Nanobody substitutions at the interface with UPF0145 protein FA014_13225

A glycine just past the end of a helix, its backbone open to hydrogen bonding, marks the site where this nanobody meets its target, UPF0145 protein FA014_13225. Every structure and every effect on binding described here comes from computation rather than experiment.

Target sequence: MIVVTSNEIPGYRIQAVLGEVMGLTVRSTNIGANFTAGFRSIGGGEIPEYTKIMYESRHEVMRRMTEEAAQRGANAIVAMRFDTDSIGQFSEVCAYGTAVIAEPIPGGEPGATGQSAQIAAQQPGR

Starting binder: DVQLQESGGGLVQAGGSLRLSCAASGSVSRFNSMGWWRQAPGKEREFVARITRRGTTYLADSVKGRFTISIDSAENTLALQMNRLKPEDTAVYYCFAVRSLVYWGQGTQVTVSS

Predicted complex (target, then binder):
Amino acid sequence: MIVVTSNEIPGYRIQAVLGEVMGLTVRSTNIGANFTAGFRSIGGGEIPEYTKIMYESRHEVMRRMTEEAAQRGANAIVAMRFDTDSIGQFSEVCAYGTAVIAEPIPGGEPGATGQSAQIAAQQPGR
Amino acid sequence: DVQLQESGGGLVQAGGSLRLSCAASGSVSRFNSMGWWRQAPGKEREFVARITRRGTTYLADSVKGRFTISIDSAENTLALQMNRLKPEDTAVYYCFAVRSLVYWGQGTQVTVSS
Repeated sequence: MIVVTSNEIPGYRIQAVLGEVMGLTVRSTNIGANFTAGFRSIGGGEIPEYTKIMYESRHEVMRRMTEEAAQRGANAIVAMRFDTDSIGQFSEVCAYGTAVIAEPIPGGEPGATGQSAQIAAQQPGR
Repeated sequence: DVQLQESGGGLVQAGGSLRLSCAASGSVSRFNSMGWWRQAPGKEREFVARITRRGTTYLADSVKGRFTISIDSAENTLALQMNRLKPEDTAVYYCFAVRSLVYWGQGTQVTVSS
């Protein structure tokens, strides 16, 4: 699954727009009984336990979003964004974007890249 | 290496029916979607129909109510049932499948005589 933050994919043509897709998770901000105590002893630096939760949450919402795109029949997602929010003592993490069907532009056509031309040349039935 | 092979094309009178089939080299369940495009002489390729892994179908407005797309899991084939055919349906019909790339078949000719 190609996932990009741009509205287009250099070297690719969008054949179909399949609509928005998202992955969302909500987690407790309570990472243990001693979180506040550990945070108090740190002079404003990184909190590794919280960083790990945020990475895991972002990975999971990406997985959910890409599975939704695949179930719609997409091979790519454009304009992908993350969003985060707080709901009381909970954290929400969301990934969203536009699911599309994209094909590599063949060499010699406007917008082709070296990579897209090579990929297009390898496709059967072209 | 994905291979798609269409069959079931031919000559039919207006108002008649045809059933196209597309065989894939491997399980059809591995694709995100499969479908059909068509190309009439001197025209650009036109979308006809698409079916997803969950069985959701999408049809072009020009064929809605006349064409039905389905997957036969036992035969490992994609099918297009075409009813009430019109001369403007005359084209080469291409099977396609979507995974990491878009894969195309060689095409099958459908000719509808008036």

At the start, the binder's CDR1 and CDR2 loops sit around target Gly73 and the helix before it. CDR3 and the neighbouring framework residue Trp104 reach the target's strands and C-terminal stretch. Each mutant is made from the incumbent, the best design so far, and its substitutions are kept only if it improves on that design.

Mutant 1. S100W, L101Y and V102H alter CDR3, where Ser100 hydrogen-bonds through its backbone to target Asn75, Leu101 touches target Ile119 and Gln123, and Val102 meets target Glu103 and Gln123. This mutant is predicted to bind less avidly than the incumbent. No reliable pose emerges, perhaps because the aromatic rings crowd the loop.

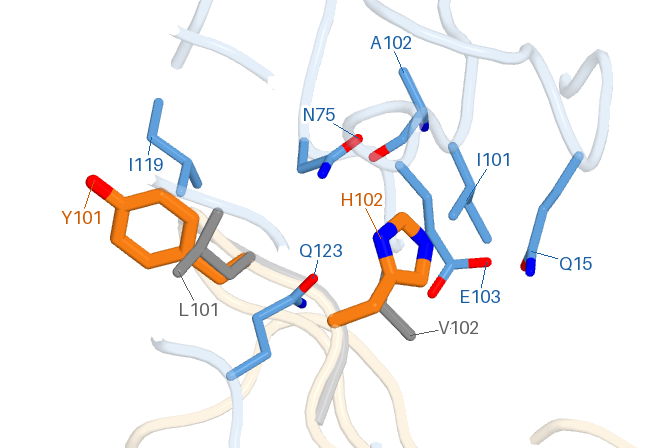
V102H and L101Y, overlaid on the incumbent's pose near target Glu103, Ile119 and Gln123, with old side chains gray, new ones orange and target residues blue. Here and below, any dashes link polar atoms that lie close in one sampled model; the text counts only contacts that most of the models share.

Mutant 2. T52A trims a CDR2 threonine lying against target Arg72. Introducing it is predicted to raise binding, and the mutant becomes the incumbent. Ala52 still touches Arg72. Binder Arg50 leaves target Leu18 and the Arg72 backbone for Ile101, while binder Arg54 trades its hydrogen bond to target Gln71 for one between their backbones and nears the like-charged Arg72. The smaller side chain probably lets CDR2 resettle against the helix.

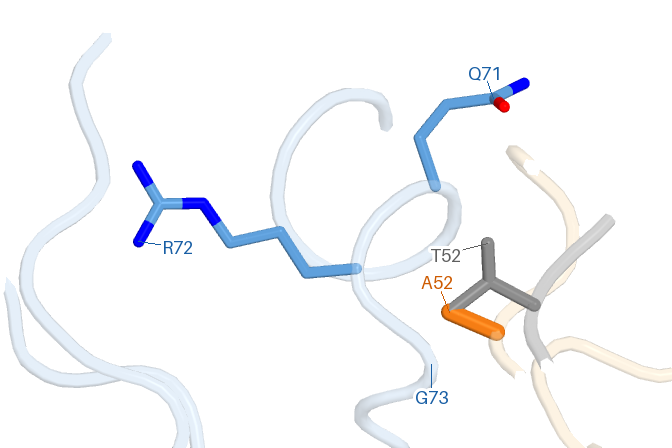
T52A beside target Gln71, Arg72 and Gly73.

Mutant 3. N32H, R99S and L101T span CDR1 and CDR3. Asn32 rests on target Ala70 and Gly73 and hydrogen-bonds to the Ala74 backbone, Arg99 grazes target Asn75, and Leu101 touches target Ile119. With these substitutions, the binder is expected to bind far less avidly. It cannot be placed reliably, and no single substitution can be blamed.

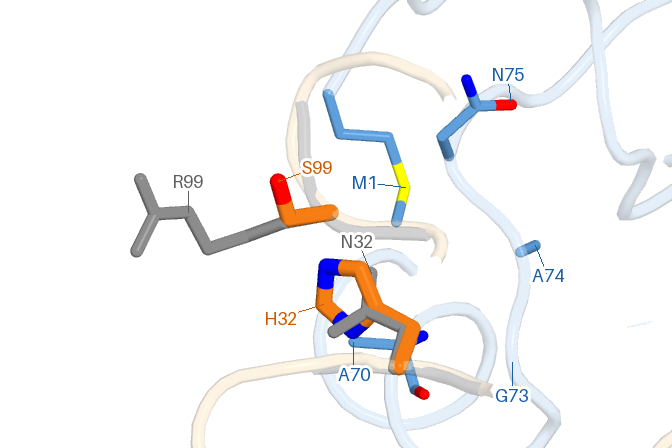
N32H and R99S, overlaid on the incumbent's pose near target Ala70, Ala74 and Asn75.

Mutant 4. N32D, R53D and R54K replace the asparagine bonded to target Ala74 and the CDR2 arginines against target Gln71. The resulting binder is predicted to bind far less avidly than the incumbent. Its pose is uncertain; the new carboxylates may sit poorly near the carbonyls at the helix end.

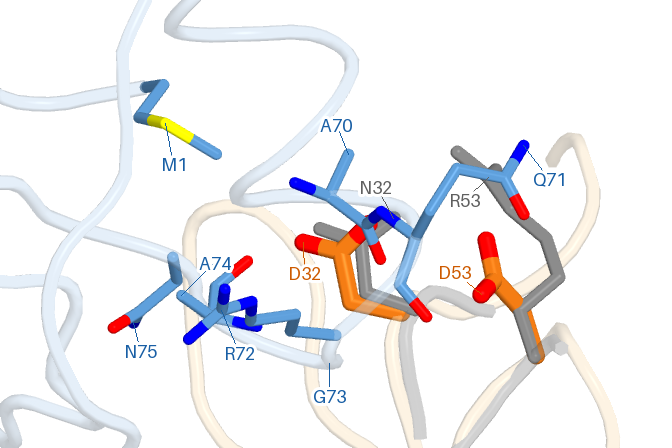
N32D and R53D, overlaid on the incumbent's pose near target Gln71, Gly73 and Ala74.

Mutant 5. S33P replaces the CDR1 serine that touches target Gly73 and hydrogen-bonds to its backbone. After S33P, the modelled binder holds on far more loosely than the incumbent does. No dependable pose results, and proline's ring may distort the loop.

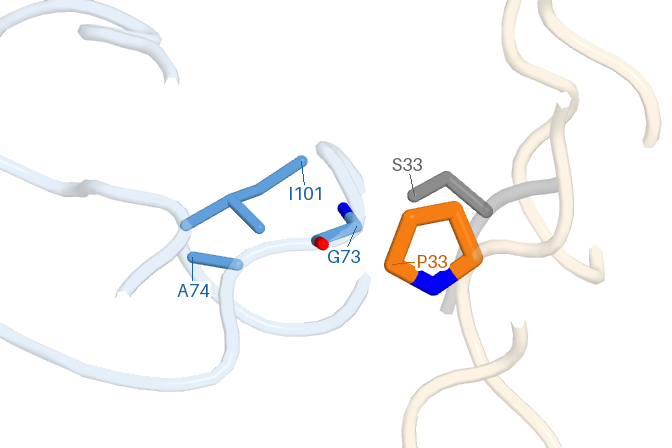
S33P beside target Gly73, Ala74 and Ile101.

Mutant 6. N32E, F96Y and V102I change the asparagine at target Ala74, a CDR3 phenylalanine brushing target Gln15, and the valine on target Glu103. This mutant is expected to bind far less avidly than the incumbent. Its contacts are unresolved, though glutamate's length and charge at position 32 are plausible causes.

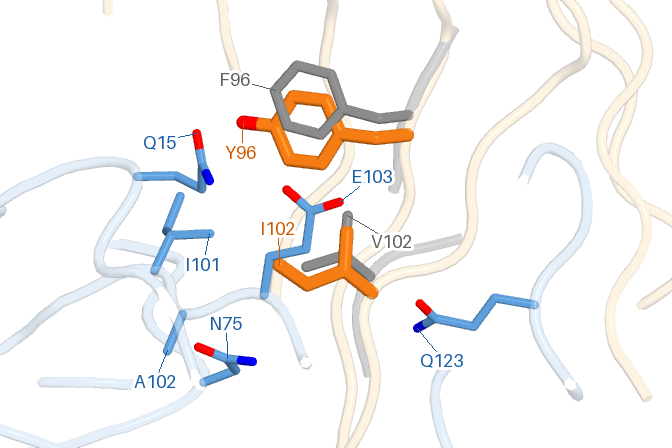
V102I and F96Y near target Gln15, Glu103 and Gln123.

Mutant 7. N32T changes only the asparagine that meets target Ala70, Gly73 and Ala74. Introducing it is predicted to lower binding sharply. The binder has no clear placement, suggesting that the shorter, branched threonine cannot reproduce asparagine's fit.

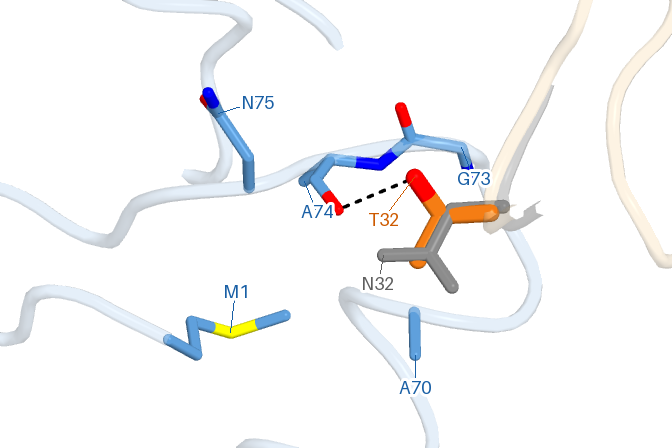
N32T beside target Ala70, Gly73 and Ala74.

Mutant 8. S33H, R53K and S100E alter Ser33 on target Gly73, Arg53 on target Gln71, and Ser100, which in the incumbent only skims target Asn75. With them, the binder is expected to bind far less avidly. The pose is unreliable; histidine may be too large to sit against Gly73.

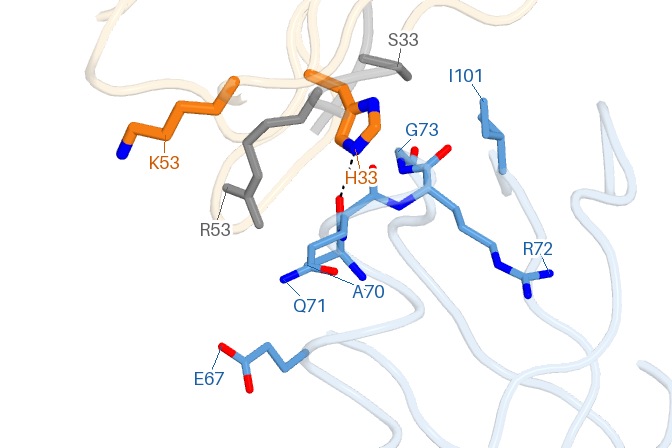
S33H and R53K near target Gln71 and Gly73.

Mutant 9. R54W replaces the arginine that shares a backbone hydrogen bond with target Gln71 and lies against target Arg72. The binder with R54W is predicted to bind far less avidly than the incumbent. No convincing pose remains, so the indole's bulk presumably outweighs any relief of charge repulsion.

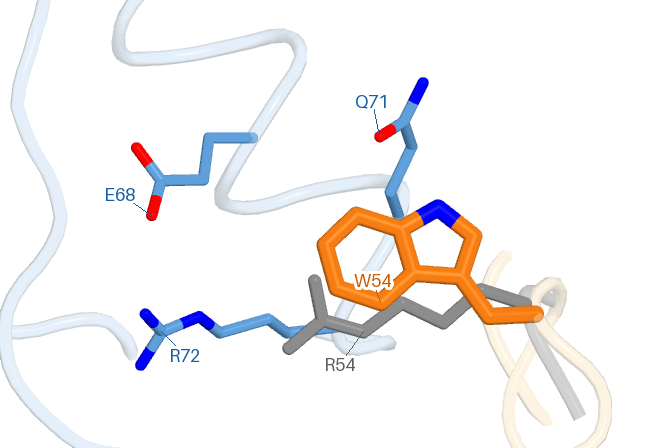
R54W beside target Glu68, Gln71 and Arg72.

Mutant 10. R54D reverses the charge of that same arginine beside target Gln71 and Arg72. After R54D, the modelled binder holds on about as tightly as the incumbent, which stays. Asp54 keeps the backbone bond to Gln71 but does not engage Arg72, and binder Trp104 picks up target Arg126. Removing the like charge this way apparently brings no net gain.

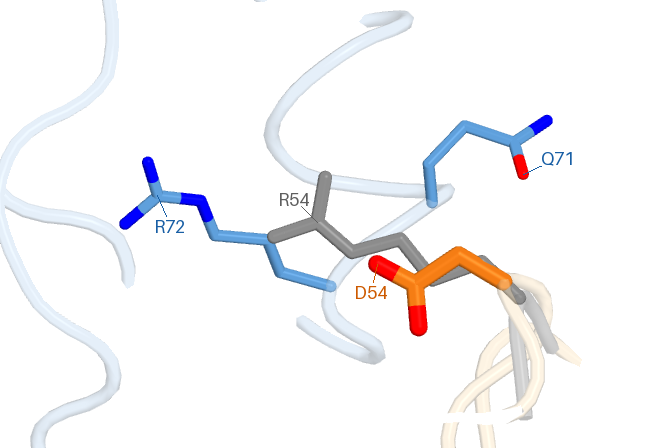
R54D beside target Gln71 and Arg72.

Mutant 11. S33A, R53K and R54A change the serine bonded to target Gly73 and the arginines on target Gln71. This mutant is predicted to bind far more avidly than the incumbent, and replaces it. Ala33 touches Gly73 without the hydrogen bond, Lys53 rests on Gln71, and Ala54 keeps the backbone bond with no charge beside target Arg72. Small neutral side chains may fit the helix end better, but the credit cannot be divided.

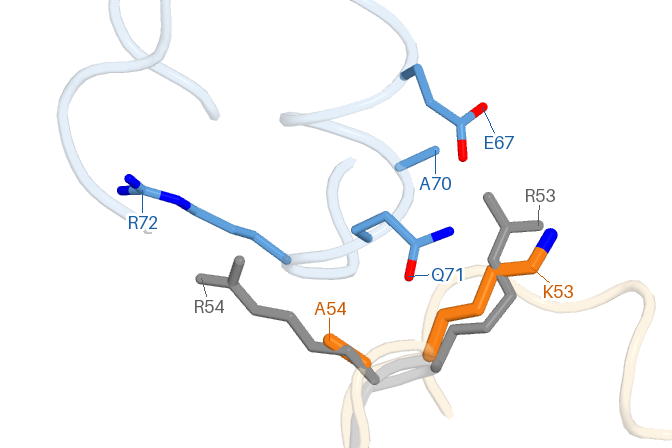
R54A and R53K near target Glu67, Gln71 and Arg72.

Mutant 12. A52T and K53R restore the starting residues against target Arg72 and Gln71, while V102L enlarges the valine on target Glu103. Introducing them is expected to lower binding greatly. Leu102 adds contact with target Ile101, but binder Arg50 loses it, Arg53 only brushes the helix, and Ala54 parts from Gln71. This looks like mutant 2 in reverse, implicating threonine without isolating it.

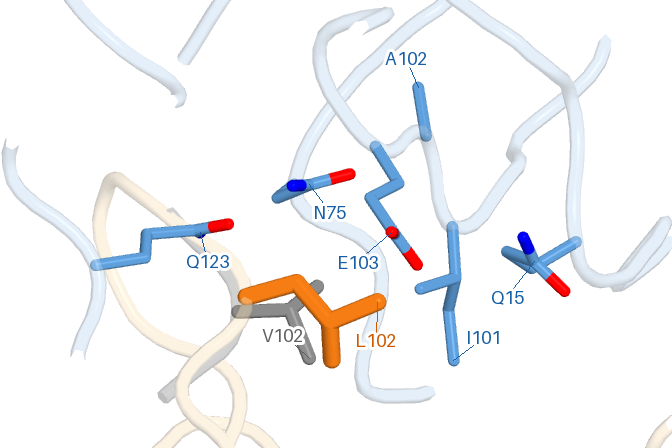
V102L beside target Ile101, Glu103 and Gln123.

Mutant 13. L101A shortens the leucine lying on target Ile119 and Gln123. With L101A, the binder is predicted to bind less avidly. Ala101 merely grazes target Asn75 and Gln123, and binder Ser100 loses its backbone bond to Asn75. Leucine probably both supplies hydrophobic contact and steadies the loop.

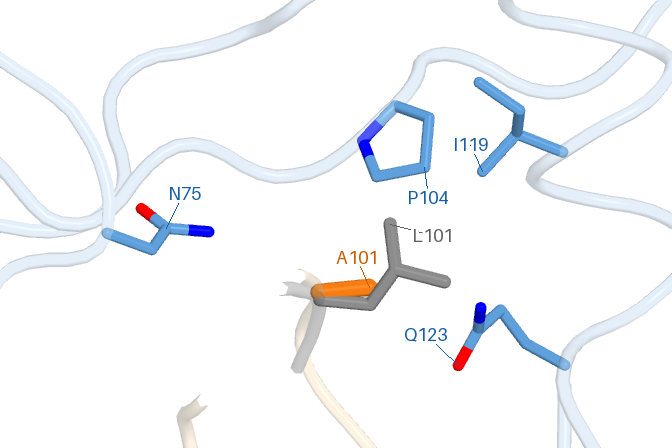
L101A near target Asn75, Ile119 and Gln123.

Mutant 14. A33H, A54S and F96R replace the alanines on target Gly73 and Gln71 and the phenylalanine near target Gln15. This binder is expected to bind far less avidly than the incumbent. Its placement is uncertain, and bulk at position 33 is again a suspect.

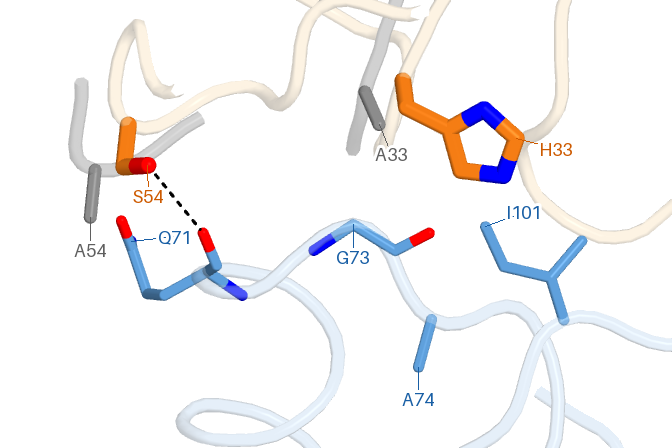
A33H and A54S near target Gln71 and Gly73.

Mutant 15. N32S shortens the asparagine against target Ala70, Gly73 and Ala74. After N32S, the modelled binder holds on far more loosely than the incumbent does. Ser32 keeps the same partners, including the hydrogen bond to Ala74, so the contacts do not explain the loss.

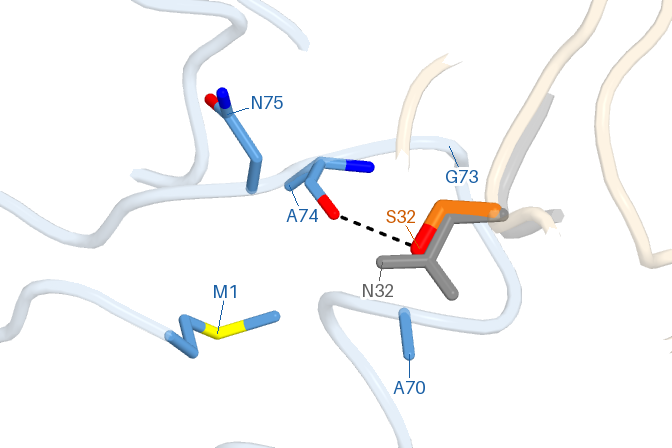
N32S beside target Ala70, Gly73 and Ala74.

Mutant 16. A33M, K53L and Y103F alter the alanine on target Gly73, the lysine on target Gln71, and a CDR3 tyrosine skimming target Gln123. This mutant is predicted to bind far less avidly than the incumbent. No trustworthy pose is found; methionine may overfill position 33.

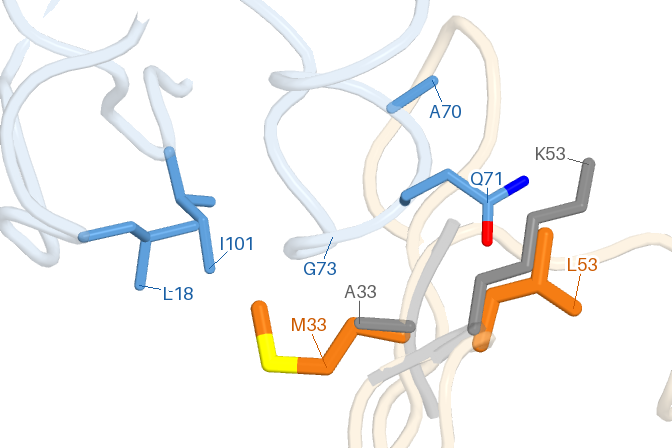
A33M and K53L near target Gln71, Gly73 and Ile101.

Mutant 17. A33R, R50T and L101P replace the alanine on target Gly73, the CDR2 arginine on target Ile101, and the leucine on target Ile119 and Gln123. Introducing them is predicted to lower binding steeply. The new contacts cannot be read, but crowding at position 33 and loss of the leucine could both contribute.

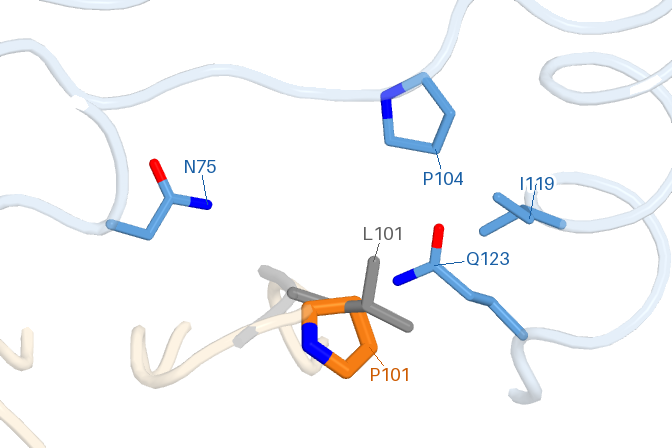
L101P, overlaid on the incumbent's pose near target Ile119 and Gln123.

The best design is mutant 11, which carries S33A, T52A, R53K and R54A. It is predicted to bind far more avidly than the starting binder, and its interface is modelled with moderate confidence.

Final binder: DVQLQESGGGLVQAGGSLRLSCAASGSVSRFNAMGWWRQAPGKEREFVARIAKAGTTYLADSVKGRFTISIDSAENTLALQMNRLKPEDTAVYYCFAVRSLVYWGQGTQVTVSS

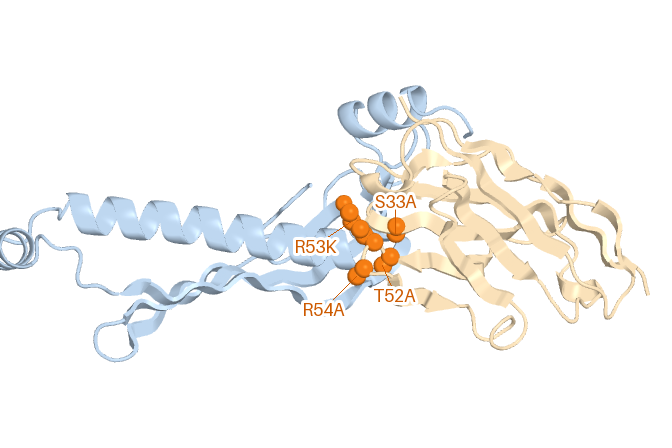
The final complex, with the target pale blue, the binder pale orange and the side chains that differ from the start as orange spheres.

The predictions favor a binder that fits closely around the target's helix end, from Ala70 to Ala74. They favor asparagine at binder position 32, where even serine or threonine costs heavily, and alanine at 52. Alanines at 33 and 54 with lysine at 53 are favored as a set, with the backbone of 54 bonded to target Gln71. In CDR3, position 101 appears to need leucine's hydrophobic reach to target Ile119 and Gln123.

The remaining contacts are not tested singly. Binder Arg50 and Val98 lie on target Ile101, binder Trp37 on target Gln15, and binder Val102 and Trp104 on target Glu103, while the CDR3 backbone bonds to target Asn75 and Gln123. The predictions disfavor proline at binder position 33, tryptophan at 54 and alanine at 101. Large residues at 33 also fare badly, although they are only seen alongside other substitutions.